The target is an EAL domain-containing protein from Microbacterium: MLPADELAADLREAVRHGDLFAVFQPLIDLATGRIVAVEGLCRWKRDHGGLVTPDTFIPLAEKLGLIHEVGRFMLDECLAAVDHWRSAGTPLDVSVNVSPTQLAAESFSTYVREELSRRELTASALTIEITESLPMPDIAAIVPRLNRLLALGIGVSLDDYGTGHASVDRLESIPVSELKLDRSLIQGDSRQVMRELIVAVERARERGLRIVAEGIETQAHLTLARDLRCD

The starting design is an 83-residue minibinder: MYISLNVILQYPRDGFAAIFVFLFDEEDGEEWLIIEVEVPADSDITEVTVTYNGREITLPLDDDNREDEDSDGIYTYRYRIRR

In silico complex, binder last:
């Protein structure tokens, strides 16, 4: 039994006292085999309860009105990491997950621009990830904010493509610079999944989007990704 | 095209090299994940921690795991992890 009130109180304290931390998942350029970017992921380690998954605490942060503070923490950590890696001679770009609530805040794009400028970072070093699973009205409301980020040179990535709600029409209506193909498309072995994957890649190429294939776990998955690149 | 692997990096913010990951290497009927870690030769880092399939794995940056090459002031370490 983990009382919801106790977890909520712990999250408020974690945000205030810095119990959150960032970890990074590498993105590898298929053509070179080298790491070129990372995705920043938020983690929470409770003193006596161990790691709490983002699937648990991110919705809680939204419910409690803490998502702006969590989001700012992650943005600050990710930009600091980019700055640090550049200084160390191993430059890497970073992507960070951002909720519609954060994007709706009038101050969000201003804060991002100011932090990039203060650190003398190229805007393309940062990509903002939004999930495909959002209801269409929520996405429509943030389109002007996404266009502003793209105009500043900041990347915008549509994450989790293939997990249920997306169609090619939805992809066409969202201003993005990157498409992330969910593991269910990469690891699926049906003809229908393969057709969906091929169509998604084709449409992303027509729009000039960068494509990220998630869930590469076997040589067969790697071969599939290579084949999709050549098409 | 970029690919994302089921590997999570947890490394110090103080300088860190590129990590190359091979998805698959087969030896004696077993599948292996190959991880390469590049670190500046003057780095104070003694280990890198990764999470693979929910398990935290510590990769020591010691002579036993270091490749013989020292190119452009970068050391390369290579690891094999059973899948």
């Amino acid at each position: 039994m983990l009382p919801a009130d106790e977890l909520a109180a712990d999250l408020r304290e974690a945000v205030r006292h810095g119990d959150l931390f960032a970890v990074f998942q590498p993105l590898i350029d298929l053509a070179t085999g080298r790491i070129v970017a990372v995705e920043g992921l938020c983690r929470w380690k409770r003193d006596h309860g161990g790691l709490v998954t983002p699937d648990t605490f991110i919705p809680l942060a939204e419910k409690l009105g803490l998502i702006h503070e969590v989001g700012r923490f992650m943005l600050d950590e990710c930009l600091a990491a980019v700055d640090h890696w550049r200084s160390a001679g191993t430059p890497l770009d970073v992507s960070v997950n951002v909720s519609p609530t954060q994007l709706a805040a009038e101050s969000f794009s201003t804060y991002v621009r100011e932090e990039l400028s203060r650190r003398e970072l190229t805007a393309s070093a940062l990509t903002i990830e939004i999930t495909e699973s959002l209801p269409m009205p929520d996405i429509a409301a943030i389109v002007p904010r996404l266009n502003r980020l793209l105009a500043l040179g900041i990347g915008v990535s549509l994450d989790d493509y293939g997990t249920g709600h997306a169609s090619v029409d939805r992809l066409e209506s969202i201003p993005v610079s990157e498409l992330k193909l969910d593991r269910s498309l990469i690891q699926g072995d049906s003809r229908q999944v393969m057709r969906e994957l091929i169509v998604a890649v084709e449409r992303a190429r027509e729009r000039g989007l960068r494509i990220v294939a998630e869930g590469i776990e076997t040589q067969a998955h790697l071969t599939l990704a290579r084949d999709l690149r050549c098409d | 095209m970029y690919i994302s692997l089921n590997v999570i990096l947890q490394y110090p913010r103080d300088g860190f090299a590129a990590i190359f990951v091979f998805l698959f290497d087969e030896e004696d009927g077993e599948e292996w994940l190959i991880i390469e870690v590049e670190v500046p030769a003057d780095s104070d880092i003694t280990e890198v921690t990764v999470t693979y399939n929910g398990r935290e794995i510590t990769l020591p940056l010691d002579d036993d795991n270091r490749e013989d090459e020292d190119s452009d002031g970068i050391y390369t370490y290579r690891y094999r992890i059973r899948r």

The site centres on two target strands, one around Phe24 to Ile28 and the other around Ile211 to Ala213, which form backbone hydrogen bonds with the binder's opening residues. Loops carrying Leu30 and Ile216 and a helix carrying His84 and Trp85 add further target surface.

Each step mutates the parent sequence, meaning the best binder design so far. All structures and effects here come from computation, and none has been checked in the lab.

## Step 1: Position 7

What does Val7Asn do in the binder's second strand?

Prediction: The mutation is predicted to impair binding. Val7 only grazes the target's Phe24, Gln25 and Pro26, so its contacts explain little, and the variant cannot be placed reliably. Asparagine may support a strand less well than valine does. Val7 stays.

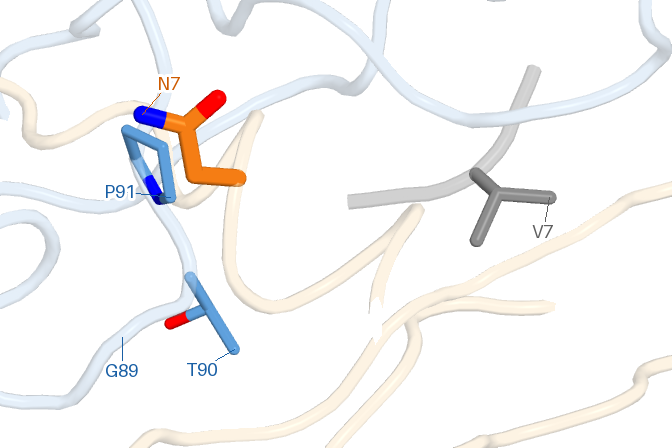
Val7Asn, laid onto the parent's pose, with the old side chain gray, the new one orange and target residues Gly89, Thr90 and Pro91 blue. Only one of the repeated predictions is pictured each time, with dashes for its possible hydrogen bonds; only those that persist from model to model count as bonds in the text.

## Step 2: Position 4

How does Ser4Tyr fare in the first strand?

Prediction: It is predicted to diminish binding and is dropped. Ser4 makes a backbone hydrogen bond with the target's Ala213, whereas the tyrosine variant has no dependable pose. A large ring may not fit where the strands run so close.

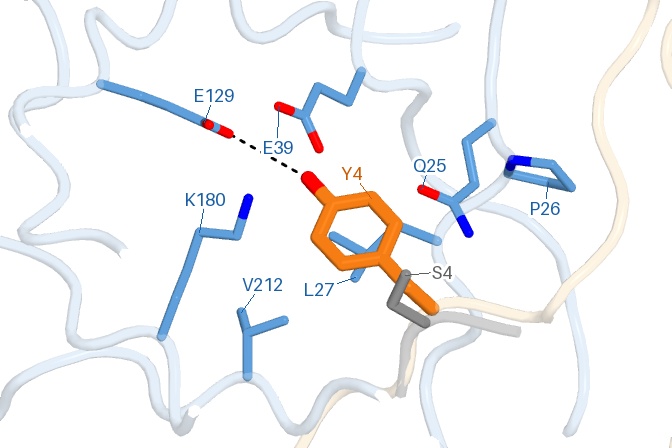
Ser4Tyr among target residues including Gln25, Pro26, Leu27 and Val212.

## Step 3: Position 1

What happens with Met1Lys at the binder's N-terminus?

Prediction: Lysine is predicted to impair binding, so Met1 remains. Methionine rests against the target's Leu30, Ile211, Ala225 and Leu228. The variant's placement is uncertain, but a charged tip probably suits these hydrophobic neighbours poorly.

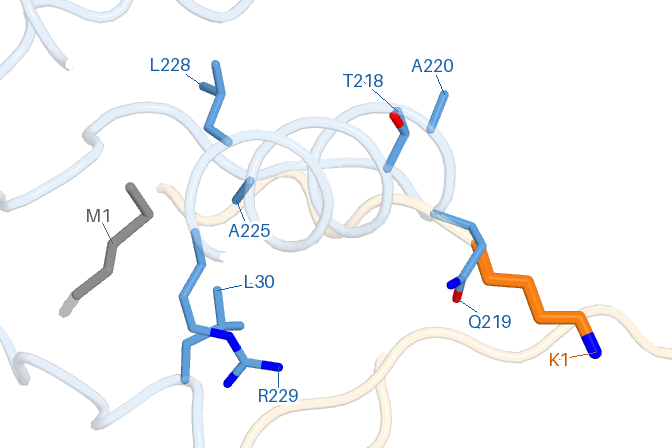
Met1Lys, laid onto the parent's pose, with target residues including Leu30, Ala225 and Leu228.

## Step 4: Positions 5 and 13

What comes of Leu5Phe + Arg13Glu?

Prediction: The pair is predicted to leave binding about the same and is not kept. In its loop, Phe5 touches the target's Ile28 and Ile216 just as leucine does. In the binder's helix, Glu13 loses arginine's salt bridge to target Glu77 and its contacts with His84. New contacts elsewhere, with target Phe24 and Gln219, may compensate, though the two mutations cannot be judged separately.

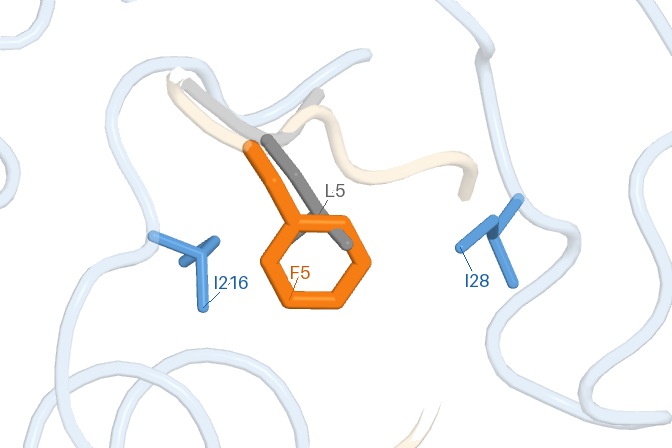
Leu5Phe with target residues Ile28 and Ile216.

## Step 5: Position 38

Does Glu38Asp, in the fourth strand, make a difference?

Prediction: Little change in binding is expected, and Glu38 stays. Glutamate forms a salt bridge with the target's Arg34, while the shorter aspartate finds no lasting partner. That bridge appears to contribute little.

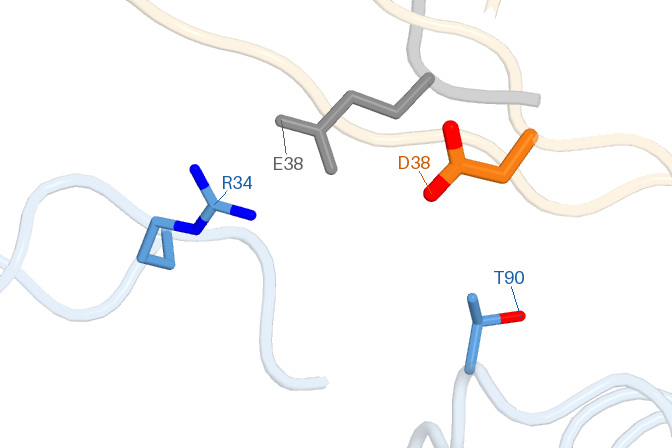
Glu38Asp with target residues Arg34 and Thr90.

## Step 6: Position 9

What is the effect of Leu9Phe in the second strand?

Prediction: This mutation is predicted to improve binding. Phe9 keeps leucine's backbone hydrogen bond to target Phe24 and its contact with Pro26, and adds packing against Phe24 and Val38. The larger ring plausibly fills this hydrophobic patch better. Nearby, binder Tyr11 gains contact with target Phe24 and His84, while binder Arg13 loses its salt bridge. Leu9Phe joins the parent sequence.

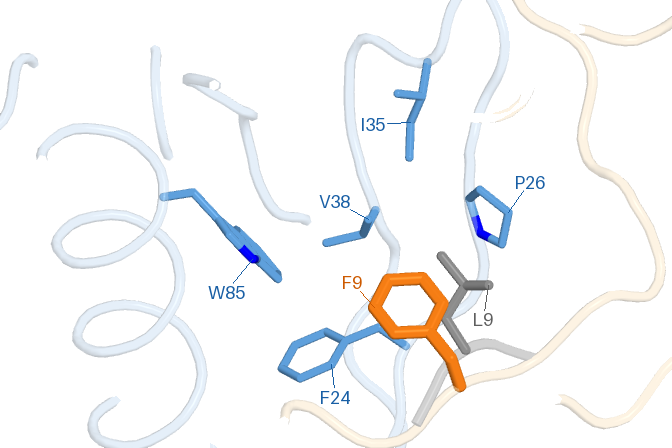
Leu9Phe with target residues Phe24, Pro26, Ile35, Val38 and Trp85.

## Step 7: Position 2

How does the first strand respond to Tyr2Arg?

Prediction: Binding is predicted to hold roughly steady, so Tyr2 is retained. Arginine gives up packing on the target's Leu27, Asp29 and Val212 and gains a salt bridge to Asp93, but also sits near the like charge of target Arg210. These effects may cancel. The backbone hydrogen bonds to target Ile211 and Ala213 persist.

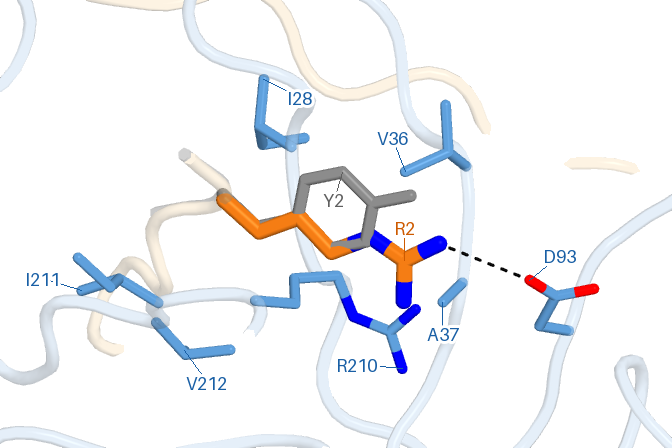
Tyr2Arg with target residues including Val36, Asp93 and Arg210.

## Step 8: Position 4 again

What about Ser4Asn?

Prediction: Asparagine is predicted to impair binding and is set aside. Serine pairs with the backbone of target Ala213, but no convincing arrangement emerges for the variant. With a polar amide and an aromatic ring both faring worse, limited room is a likely explanation.

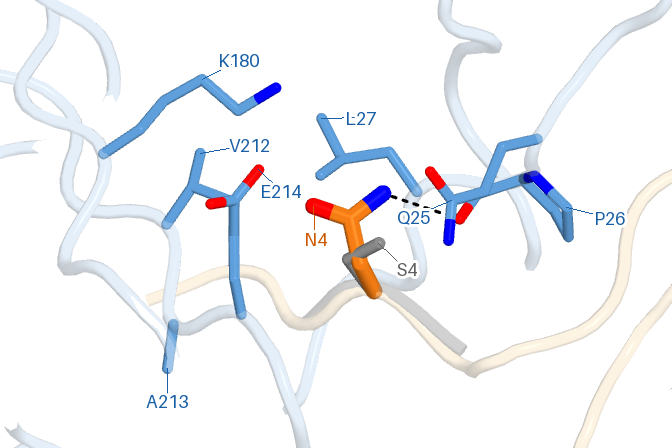
Ser4Asn with target residues including Gln25, Ala213 and Glu214.

## Step 9: Position 3

What does Ile3Lys do one residue away?

Prediction: It is predicted to diminish binding sharply. Ile3 bonds to the backbone of target Ile28 and nestles among Ile28, Leu30 and Ile216. The lysine variant has no reliable placement, probably because burying a charge in this hydrophobic cluster is costly. The parent sequence keeps Ile3.

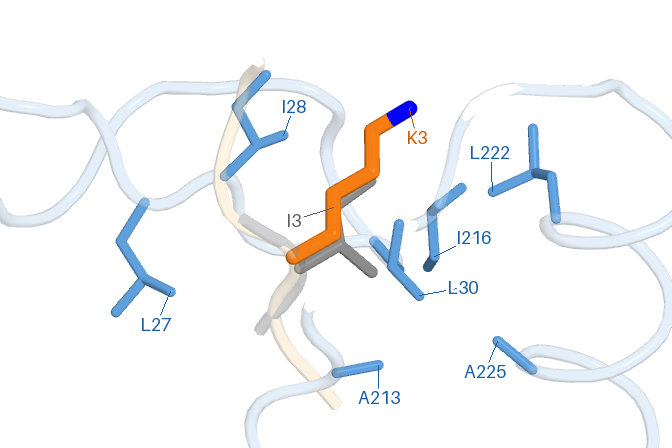
Ile3Lys with target residues including Ile28, Leu30 and Ile216.

## Step 10: Position 9 again

What follows when Phe9Tyr adds a hydroxyl to the ring?

Prediction: The addition is predicted to impair binding severely, and Phe9 stays. Phenylalanine lies against the target's Phe24, Pro26 and Val38, while tyrosine leaves the binder's position in doubt. The hydroxyl may find neither space nor a hydrogen-bond partner in this nonpolar patch.

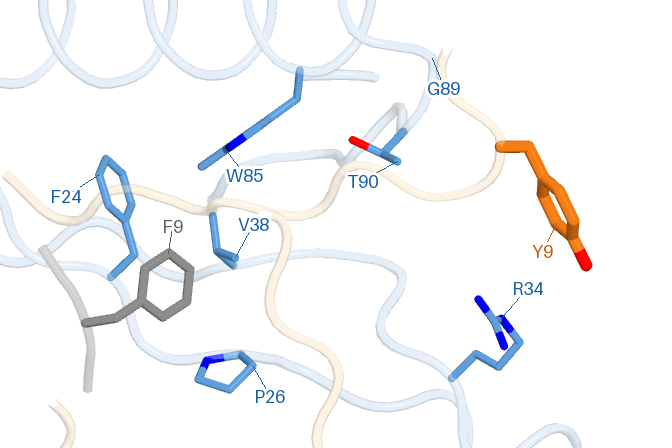
Phe9Tyr, laid onto the parent's pose, with target residues including Phe24, Pro26 and Val38.

## Step 11: Position 11

How does Tyr11Glu play out in the loop before the binder's helix?

Prediction: Glutamate is predicted to diminish binding and is not adopted. Tyr11 touches the target's Phe24, Ala81, His84 and Trp85. Glu11 retains Phe24 and Trp85, even adding a hydrogen bond to the latter, but that apparently fails to replace the ring's broader packing. Binder Glu31 also loses its hydrogen bond to target Gln219.

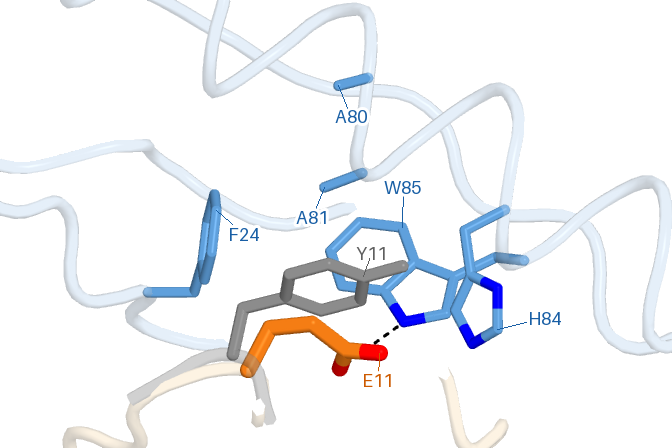
Tyr11Glu with target residues including Phe24, Ala81, His84 and Trp85.

## Step 12: Position 18

Does the loop mutation Ala18Val shift anything?

Prediction: Modelled binding is essentially unchanged, so Ala18 remains. Alanine just brushes the target's Ile35, and valine leans on Thr90 instead. The new contact seems too peripheral to matter.

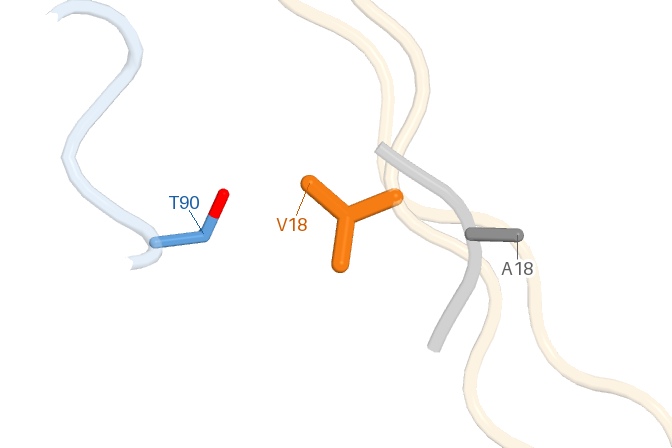
Ala18Val with target residue Thr90.

## Step 13: Positions 12 and 15

What does Pro12Ala + Gly15Leu do in the binder's helix?

Prediction: Together, the mutations are predicted to boost binding greatly. Pro12 has no persistent target contact, whereas Ala12 meets the target's Phe24, Ala81 and Trp85, and its backbone hydrogen-bonds to Trp85. Gly15 offers a backbone hydrogen bond to target His84, whereas Leu15 packs against target Phe24, Val38 and Trp85.

Better hydrophobic coverage and perhaps a steadier helix could explain the gain, despite some packing lost from the binder's strands. Neither mutation can be credited alone, and both enter the parent sequence.

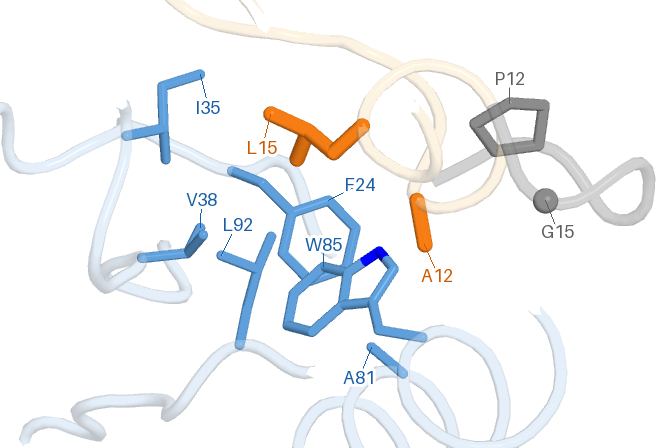
Pro12Ala + Gly15Leu, with the old binder laid onto the new pose and target residues including Phe24, Val38, Ala81 and Trp85.

## Step 14: Positions 1 and 9

How does Met1Ala + Phe9Met compare?

Prediction: The combination is predicted to impair binding strongly and is discarded. In the parent sequence, Met1 contacts target Leu30, Ile211 and Ala225, and Phe9 sits on target Pro26. The variant yields no trustworthy pose. Lost hydrophobic packing at either position, or both, could be responsible.

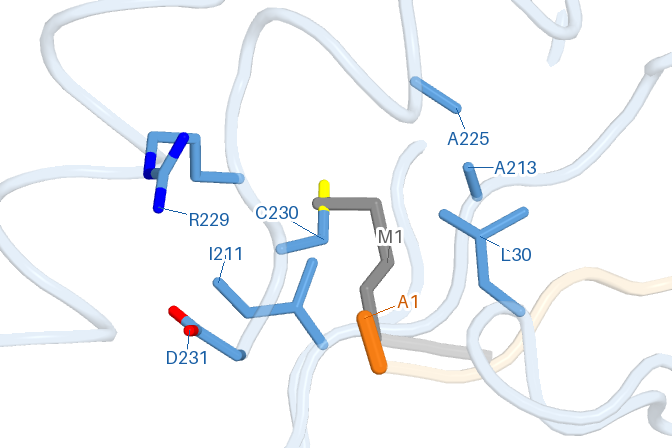
Met1Ala with target residues including Leu30, Ile211 and Ala225.

## Step 15: Position 16

What happens with Phe16Ala in the binder's helix?

Prediction: Alanine is predicted to improve binding by a wide margin. Phe16 only skims the target's Ala88 and Thr90, while Ala16 settles against His84 and makes a backbone hydrogen bond to Thr90. Binder Leu15 trades target Val38 for Leu92, and binder Phe9 reaches target Ile35. Removing a bulky, little-used ring may let the helix seat better. The mutation is kept.

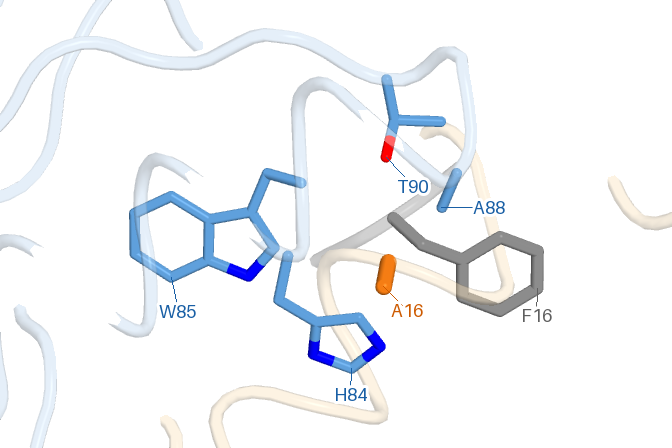
Phe16Ala with target residues His84, Trp85, Ala88 and Thr90.

## The resulting design

The best design carries Leu9Phe + Pro12Ala + Gly15Leu + Phe16Ala. It is predicted to bind far better than the starting design, with a confidently modelled interface.

Its sequence is: MYISLNVIFQYARDLAAAIFVFLFDEEDGEEWLIIEVEVPADSDITEVTVTYNGREITLPLDDDNREDEDSDGIYTYRYRIRR

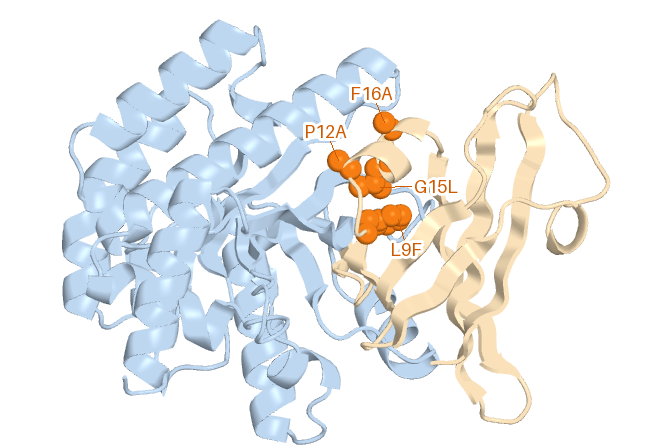
The whole final complex, with the target pale blue, the binder pale orange and the side chains that differ from the start as orange spheres.

For this target, the predictions favor backbone pairing supported by hydrophobic side chains. Binder residues 1 to 4 hydrogen-bond to the target's Ile28, Leu30, Ile211 and Ala213, with Met1 and Ile3 covering nonpolar surface and a small serine at position 4. In the second strand, valine is preferred to asparagine at position 7, and phenylalanine to leucine or tyrosine at position 9.

Against the target's Phe24, His84 and Trp85, the favored arrangement is an aromatic Tyr11 followed by a helix bearing the Ala12 and Leu15 pair and a small Ala16. Variants that make or break salt bridges at binder positions 2, 13 and 38 show little predicted change. The predictions argue against lysine at positions 1 and 3, larger residues at 4, a ring hydroxyl at 9, glutamate at 11 and a bulky ring at 16.